Designing a nanobody against an archaeal nucleotidyltransferase domain protein

The target was a nucleotidyltransferase domain-containing protein from Archaea, possibly one domain of a longer chain.

Target sequence: MQKLSIALLKKKLPRYPHLSELEIFVMRIKKEDPEFIMLYGSLARGNYTQFSDIDVLCVFNQEFKTPRERFLKAYRCSDGLVQTKTYSLTEFQKNIENGNSFLLKIIAEGFILLSKIPDKKIKKWIELGKINSHIAYFAPY

Starting nanobody (VHH), numbered sequentially rather than by an antibody scheme: QLQLVESGGGLVQAGGSMRLSCAASRNIDLFRLGWHRQAPGKQRELVAKIGGKVPIYADSVKGRFTISRDNTKNTVYLQMNSLKVEDTAVYYCAARDLERGENYWGQGTQVTVSS

Computed backbone of the complex, before any changes:
């Protein structure tokens, strides 16, 4: 896991022309009191083009009634270039601990932009998720 | 399901202008919209896209083409100015459902720029 400021991210991604959209998104979503915001995808991997979307994982300490309400919680902060994937904090923890391959991958490759979750806590969830993904591979037995 | 129907194509002289329209069959508020084109013997390429306020353009059309959307009419537009012969292509309207990740295409409209 790596934490990066927007300023350092601009230096790390010099050929991507739209990081101001991420900066605006982060300023807006801070007002929604997120628990965790992470950049992932081609920008985080370094294999982007000028046409790449900005992929952002968003976590809130809130339960959502519908998938649409969950989507809109973060997406309303976007001008359309930032693509959001949103979890409640309980879903985020549960999916990591259960070995969700998508979340384990993006946490390993992504850049933390904001976090209220202590690094030790996330690392413990990841370690359990690695164990559970290995068990699931060789189980059901 | 989303249906997209392009209109406004045709024949235009080099240096001229043309406006393409794309009518969507339902509300497009949570869609990213765009235009692609395919010239004879070439691969389909992005021309412009717009999710919310910030449009993105291919370098070949930047400064000449303008994408816009009117969500109240479920319509996306492509204003094409200073047309060149190399802009001749079939133009396709495209939409991406941002909630579900599904992509949709229109059937295309021909734009022919004569010298």
């Amino acid at each position: 896991m790596q934490k990066l400021s927007i300023a350092l991210l601009k230096k790390k991604l010099p050929r991507y022309p739209h990081l101001s959209e991420l900066e605006i998104f982060v300023m807006r979503i801070k007002k929604e009191d997120p628990e965790f915001i992470m950049l992932y995808g081609s920008l985080a991997r370094g294999n982007y083009t000028q046409f790449s979307d900005i992929d952002v994982l968003c976590v809130f300490n809130q339960e959502f009634k519908t998938p649409r309400e969950r989507f809109l919680k973060a997406y309303r902060c976007s001008d359309g270039l930032v693509q959001t994937k949103t979890y409640s904090l309980t879903e985020f923890q549960k999916n990591i601990e259960n070995g969700n391959s998508f979340l384990l991958k993006i946490i390993a490759e992504g850049f933390i932009l904001l976090s209220k979750i202590p690094d030790k806590k996330i690392k413990k969830w990841i370690e359990l998720g690695k164990i559970n993904s290995h068990i699931a591979y060789f189980a059901p037995y | 399901q989303l249906q997209l129907v392009e209109s406004g194509g045709g024949l235009v002289q080099a240096g001229g202008s043309m406006r393409l329209s794309c009518a969507a069959s339902r509300n497009i508020d949570l869609f990213r919209l765009g235009w692609h084109r395919q010239a004879p013997g070439k691969q389909r390429e992005l021309v412009a896209k717009i999710g919310g306020k910030v449009p993105i353009y291919a370098d070949s059309v930047k400064g000449r083409f303008t994408i816009s959307r009117d969500n109240t009419k479920n319509t996306v537009y492509l204003q094409m100015n200073s047309l060149k012969v190399e802009d001749t292509a079939v133009y396709y309207c495209a939409a991406r459902d941002l909630e579900r990740g599904e992509n949709y295409w229109g059937q295309g409209t021909q734009v022919t720029v004569s010298s």

All structures and binding outcomes here were computed, not measured.

The site on the target included a helical face bearing R68, F71, L72 and Y75, a loop carrying F51 and the acidic D53, and another loop around D79. The binder met the helix with L30 of CDR1 and with L98 and E99 of CDR3. Its R32 and K49 paired with target D53, while its framework residue L46 rested on target F51. Its CDR2 backbone ran alongside target D79, with binder V54 touching target E21.

1. Following I56V, the complex was predicted to be about equally stable. Valine at this CDR2 position touched target H18, F51 and L81 just as isoleucine had, suggesting that the patch tolerated one carbon fewer. Elsewhere, binder L30 lost contact with target F71. The starting design remained the current lead.

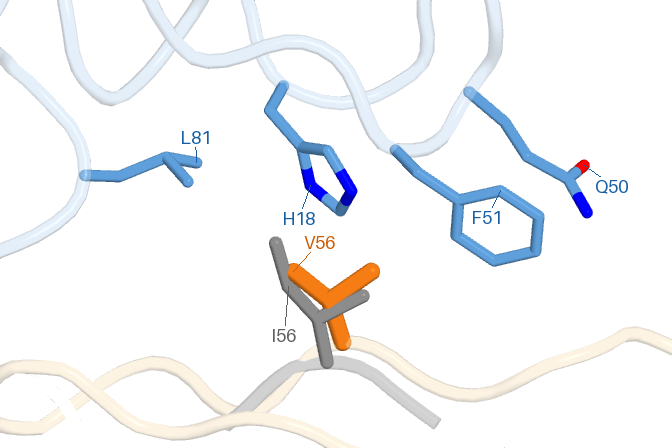
I56V beside target H18, Q50, F51 and L81, with the old side chain gray, the new one orange and target residues blue. Only one of the repeated predictions is pictured each time, with dashes for its possible hydrogen bonds; the text goes by what most predictions agree on, which may be fewer bonds.

2. The sequence containing K49Y, G52N and I56L was predicted to bind more loosely. It could not be placed reliably on the target, so its contacts were unknown. Binder K49 had formed a salt bridge with target D53 and a hydrogen bond to the target F51 backbone. Losing that charge may have hurt, but so may either of the other CDR2 swaps. None was kept.

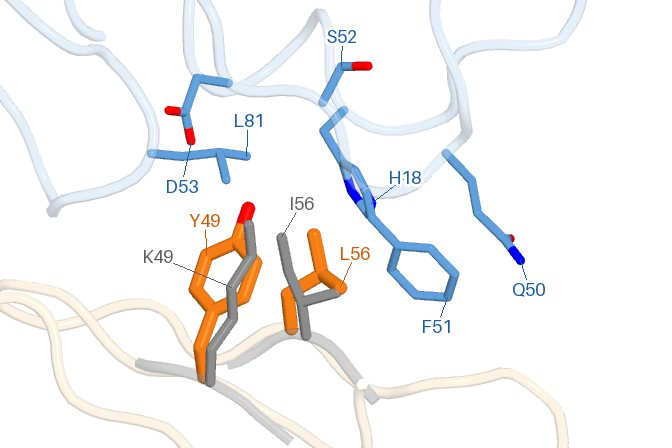
I56L and K49Y near target H18, F51, D53 and L81.

3. L30E greatly impaired predicted binding and was discarded. The CDR1 leucine had lain against target F71, L72 and Y75. No dependable structure emerged for the variant, but a charged carboxylate is costly to strip of water and probably suited this hydrophobic face poorly.

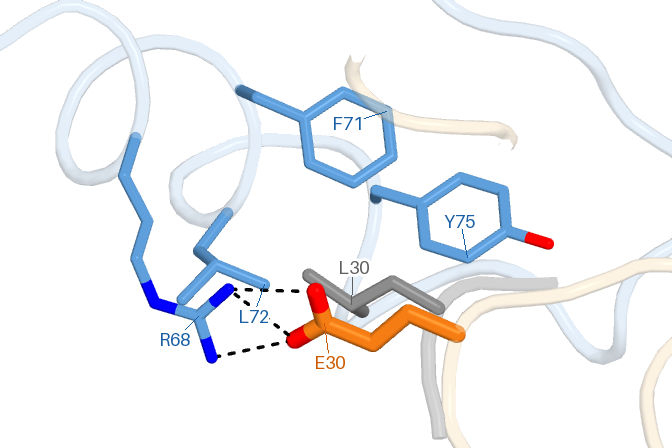
L30E beside target R68, F71, L72 and Y75.

4. Carrying L30E, G52I and E99Q, the binder was expected to bind far less well than the current lead, and its position was unresolved. E99Q removed the charge that had paired with target R68, while G52I added bulk where the binder backbone bonded to target D79. Since L30E alone had caused a large drop, little could be learned about its companions. All were dropped.

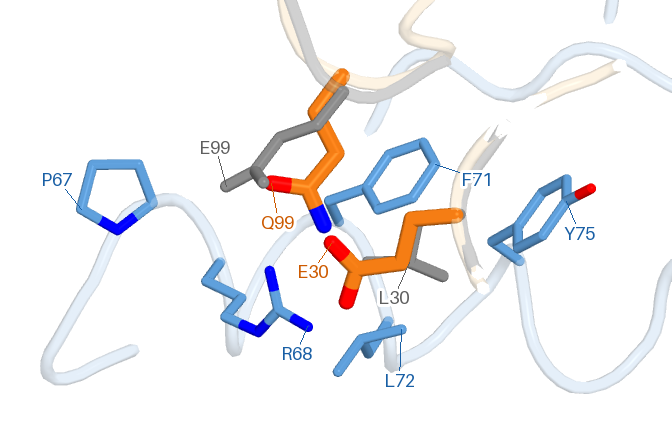
L30E and E99Q, laid onto the earlier design's pose, near target R68, F71, L72 and Y75.

5. The K53V, I56V and E99L variant looked, by prediction, neither better nor worse than the current lead, which stayed in place. Binder V53 kept the backbone hydrogen bond to target D79 and also leaned on that residue, while V56 kept the isoleucine's partners. Binder L99 still touched target R68 and F71 without the salt bridge, and binder L30 lost target L72 and Y75. The bridge seemed dispensable, although gains and losses may have cancelled.

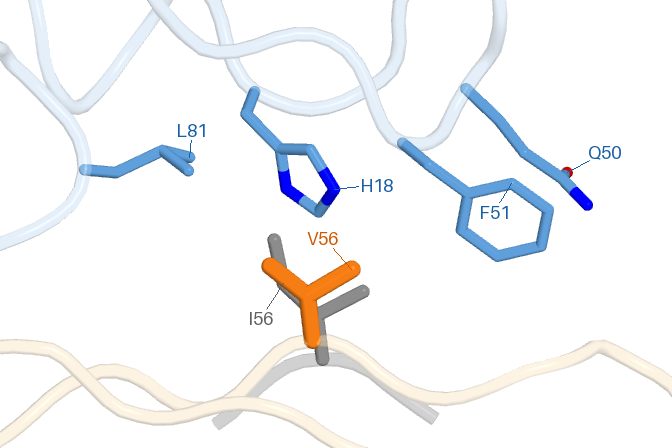
I56V beside target H18, Q50, F51 and L81.

6. Following L98N, the modelled complex was more stable. Leucine in CDR3 had simply rested against target Y75. Asparagine kept that contact and added hydrogen bonds to target Y75 and Q83, apparently outweighing the loss of the backbone bond between binder K53 and target D79. A tyrosine offers a polar hydroxyl as well as a ring, which may be why a small amide suited this spot. The variant became the current lead.

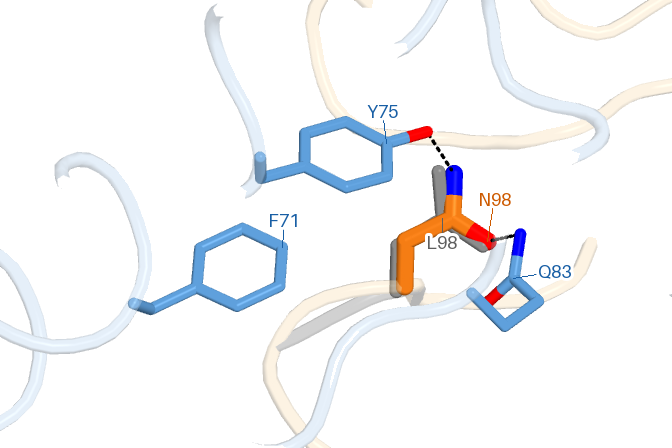
L98N beside target F71, Y75 and Q83.

7. The sequence containing R32Q, G52R and P55T was predicted to bind more tightly, and all three swaps were carried forward. In CDR1, Q32 replaced a salt bridge to target D53 with hydrogen bonds to that residue and the target G80 backbone. In CDR2, R52 kept glycine's backbone bond to target D79, lay against it, and hydrogen-bonded to the backbone of target Y75, R76 and S78. Arginine is well suited to reaching carbonyls exposed at the end of a helix. Binder K53 and V54 also gained backbone bonds to target D79, whereas position 55 made no lasting contact before or after. This network plausibly explained the gain, though no swap was tested alone.

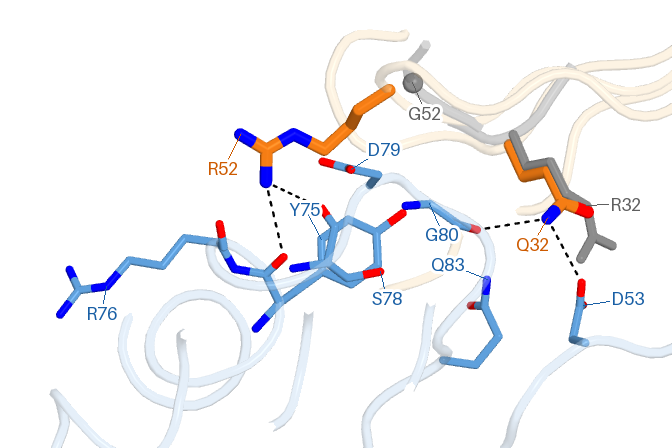
G52R and R32Q among target D53, Y75, R76, S78, D79 and G80.

8. Together, R52L, I56L and N98V sharply weakened computed binding and were not kept. Binder L52 held on to target D79 but lost the bonds to the backbone of target Y75, R76 and S78. Binder V98 still touched target F71 and Y75 but made no hydrogen bonds, and L56 no longer reached target L81. A new salt bridge from binder R96 to target D53 evidently could not compensate for the combined losses.

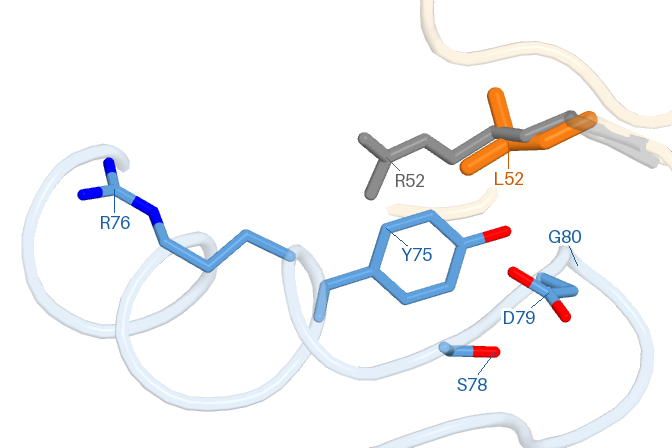
R52L beside target Y75, R76, S78, D79 and G80.

9. Carrying Q32Y, G51L and E99W, the binder was heavily impaired in predicted binding, so the current lead stood. Binder Q32 had bonded to target D53 and G80, binder G51 had grazed target D79 and G80, and binder E99 had paired with target R68. Every swap added bulk, making crowding a possible cause, but there was no trustworthy structure to confirm it.

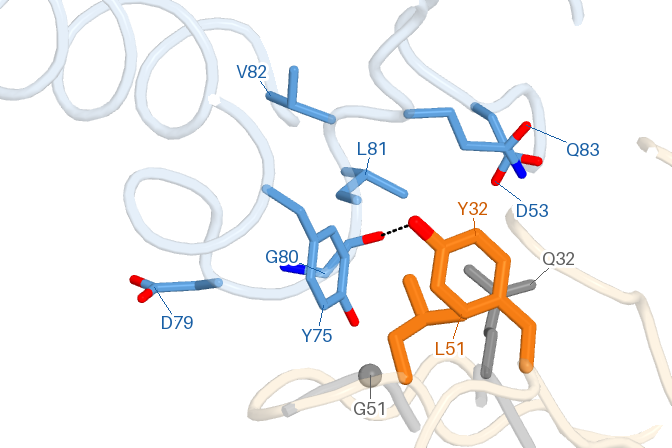
Q32Y and G51L near target D53, D79, G80 and Q83.

10. The Q32R, K49G and N98S variant looked like a worse binder in the modelling and was set aside. Binder S98 preserved the hydrogen bonds to target Y75 and Q83, and binder R32 and R96 both formed salt bridges with target D53. However, G49 lost the lysine's hold on target F51 and D53. Further along CDR2, K53 and V54 lost their backbone bonds to target D79, and I56 lost target H18. Positive charge supplied from elsewhere apparently did not offset a less engaged CDR2.

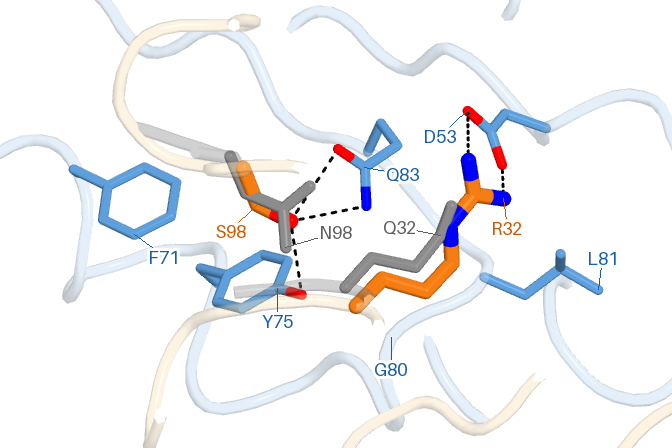
N98S and Q32R near target D53, F71, Y75, G80 and Q83.

11. Following R52Q, K53V and N98T, the complex was predicted to be far less stable, with no clear binding geometry. Glutamine, shorter than arginine and neutral, may have failed to reach the target backbone at Y75, R76 and S78. Threonine may also have disturbed binder N98's bonds to target Y75 and Q83. K53V had appeared earlier in a neutral combination, making it a less obvious suspect. The current lead was retained.

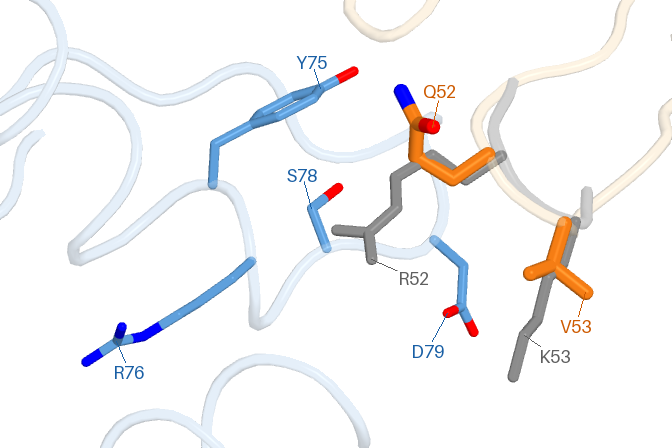
R52Q and K53V beside target Y75, R76, S78 and D79.

12. The sequence containing E99M, R100Y and N103S, all in CDR3, was computed to bind more tightly and became the current lead. Binder M99 gave up the salt bridge to target R68 but lay across target P67, R68 and F71. Binder Y100 brushed target P67, where arginine had made no steady contact, and position 103 stayed off the interface. Flexible, nonpolar methionine plausibly suited the two rings and the hydrocarbon stem of target R68, although its contribution was not isolated.

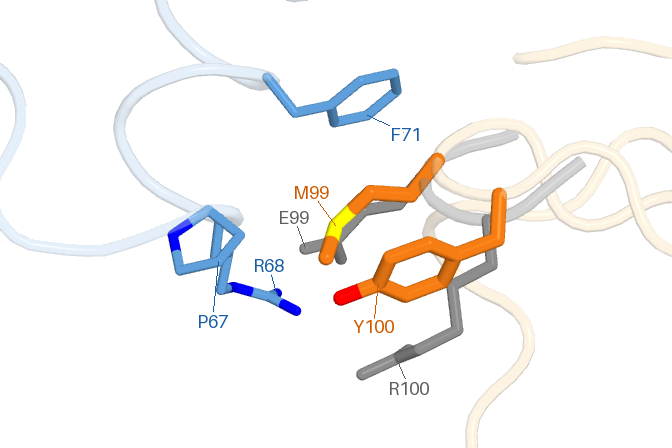
E99M and R100Y beside target P67, R68 and F71.

13. R96Y impaired predicted binding and was not adopted. In the current lead, this CDR3 arginine formed a salt bridge with target D53, whereas tyrosine only skimmed target Q83. As the swap came alone, the lost charge pair was the likeliest explanation.

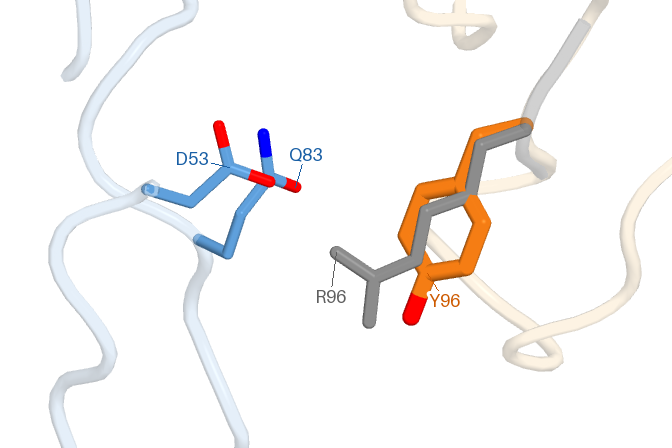
R96Y beside target D53 and Q83.

14. Carrying M99F, the binder was expected to bind less well than the current lead, so methionine stayed. Phenylalanine touched the same target residues, P67, R68 and F71, and binder L30 even regained target Y75. The contacts did not explain the decline, though a rigid ring may have fitted less comfortably than a flexible chain.

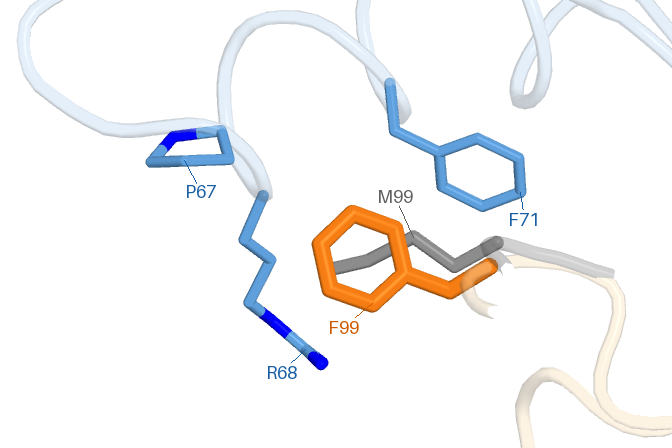
M99F beside target P67, R68 and F71.

15. The R52Y, I56L and R96Y variant looked like a far worse binder by prediction and was dropped. Its placement was uncertain, but tyrosine at binder position 96 could not form the salt bridge to target D53 and had already been unfavorable alone. The deeper fall may have reflected losing binder R52's bonds to the target R76 and S78 backbone, or a poorer fit of binder L56 against target L81.

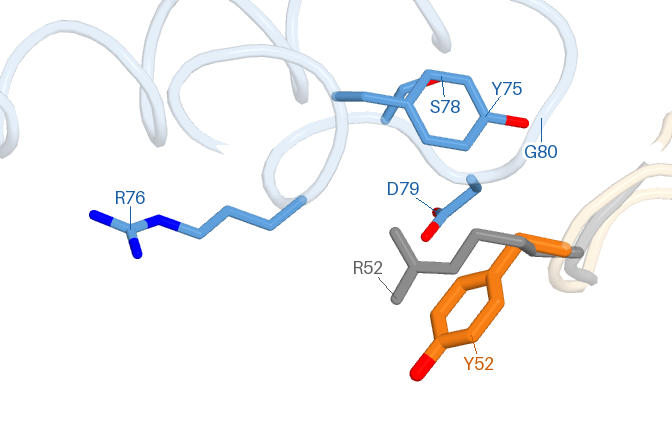
R52Y beside target Y75, R76, S78, D79 and G80.

16. Following G51R, R52F and N98H, the modelled complex was much less stable, and the swaps were rejected. Without a reliable structure, the causes could only be inferred. In the binder, phenylalanine lacked R52's side-chain hydrogen bond donors, arginine added bulk where G51 had skirted target D79 and G80, and histidine changed the shape presented to target Y75 and Q83.

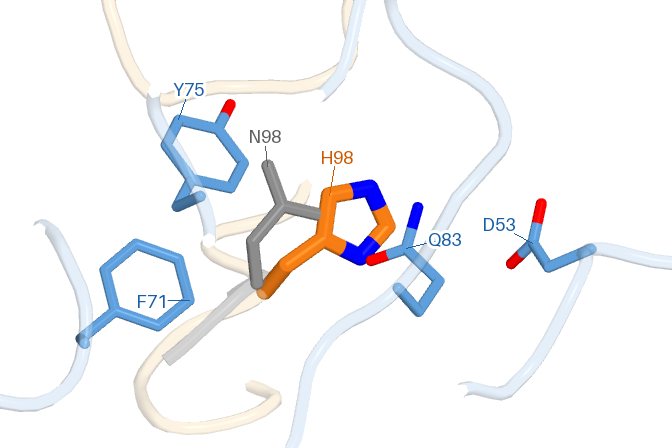
N98H near target D53, F71, Y75 and Q83.

The best design overall was variant 12, which carried R32Q, G52R, P55T, L98N, E99M, R100Y and N103S. It was predicted to bind far better than the start, with moderate confidence in its modelled interface.

Final sequence: QLQLVESGGGLVQAGGSMRLSCAASRNIDLFQLGWHRQAPGKQRELVAKIGRKVTIYADSVKGRFTISRDNTKNTVYLQMNSLKVEDTAVYYCAARDNMYGESYWGQGTQVTVSS

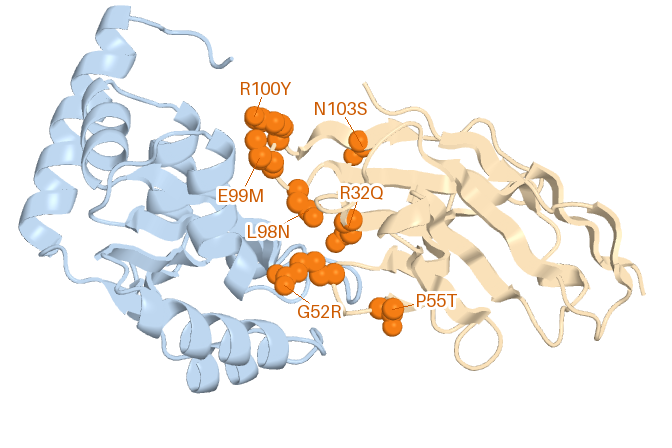
The final complex, with the target pale blue, the binder pale orange and side chains that differ from the start as orange spheres.

The predictions favored a binder that combined specific polar contacts with hydrophobic packing. Target D53 was best served by positive side chains at binder K49 and R96, alongside the amide of Q32. Arginine at binder position 52 reached the target backbone at R76 and S78, while the backbone of binder residues 52 to 54 bonded to target D79. At binder position 98, a small hydrogen-bonding asparagine suited target Y75 and Q83. Nonpolar binder side chains covered the rest: L30 and M99 around target F71, and L46 and I56 around target F51, with valine tolerated at 56.

The predictions disfavored glutamate at binder position 30, tyrosine at 96 and phenylalanine at 99, each tested alone. On the weaker evidence of combined swaps, they also argued against replacing binder K49 or R52, enlarging G51, or placing leucine at 56.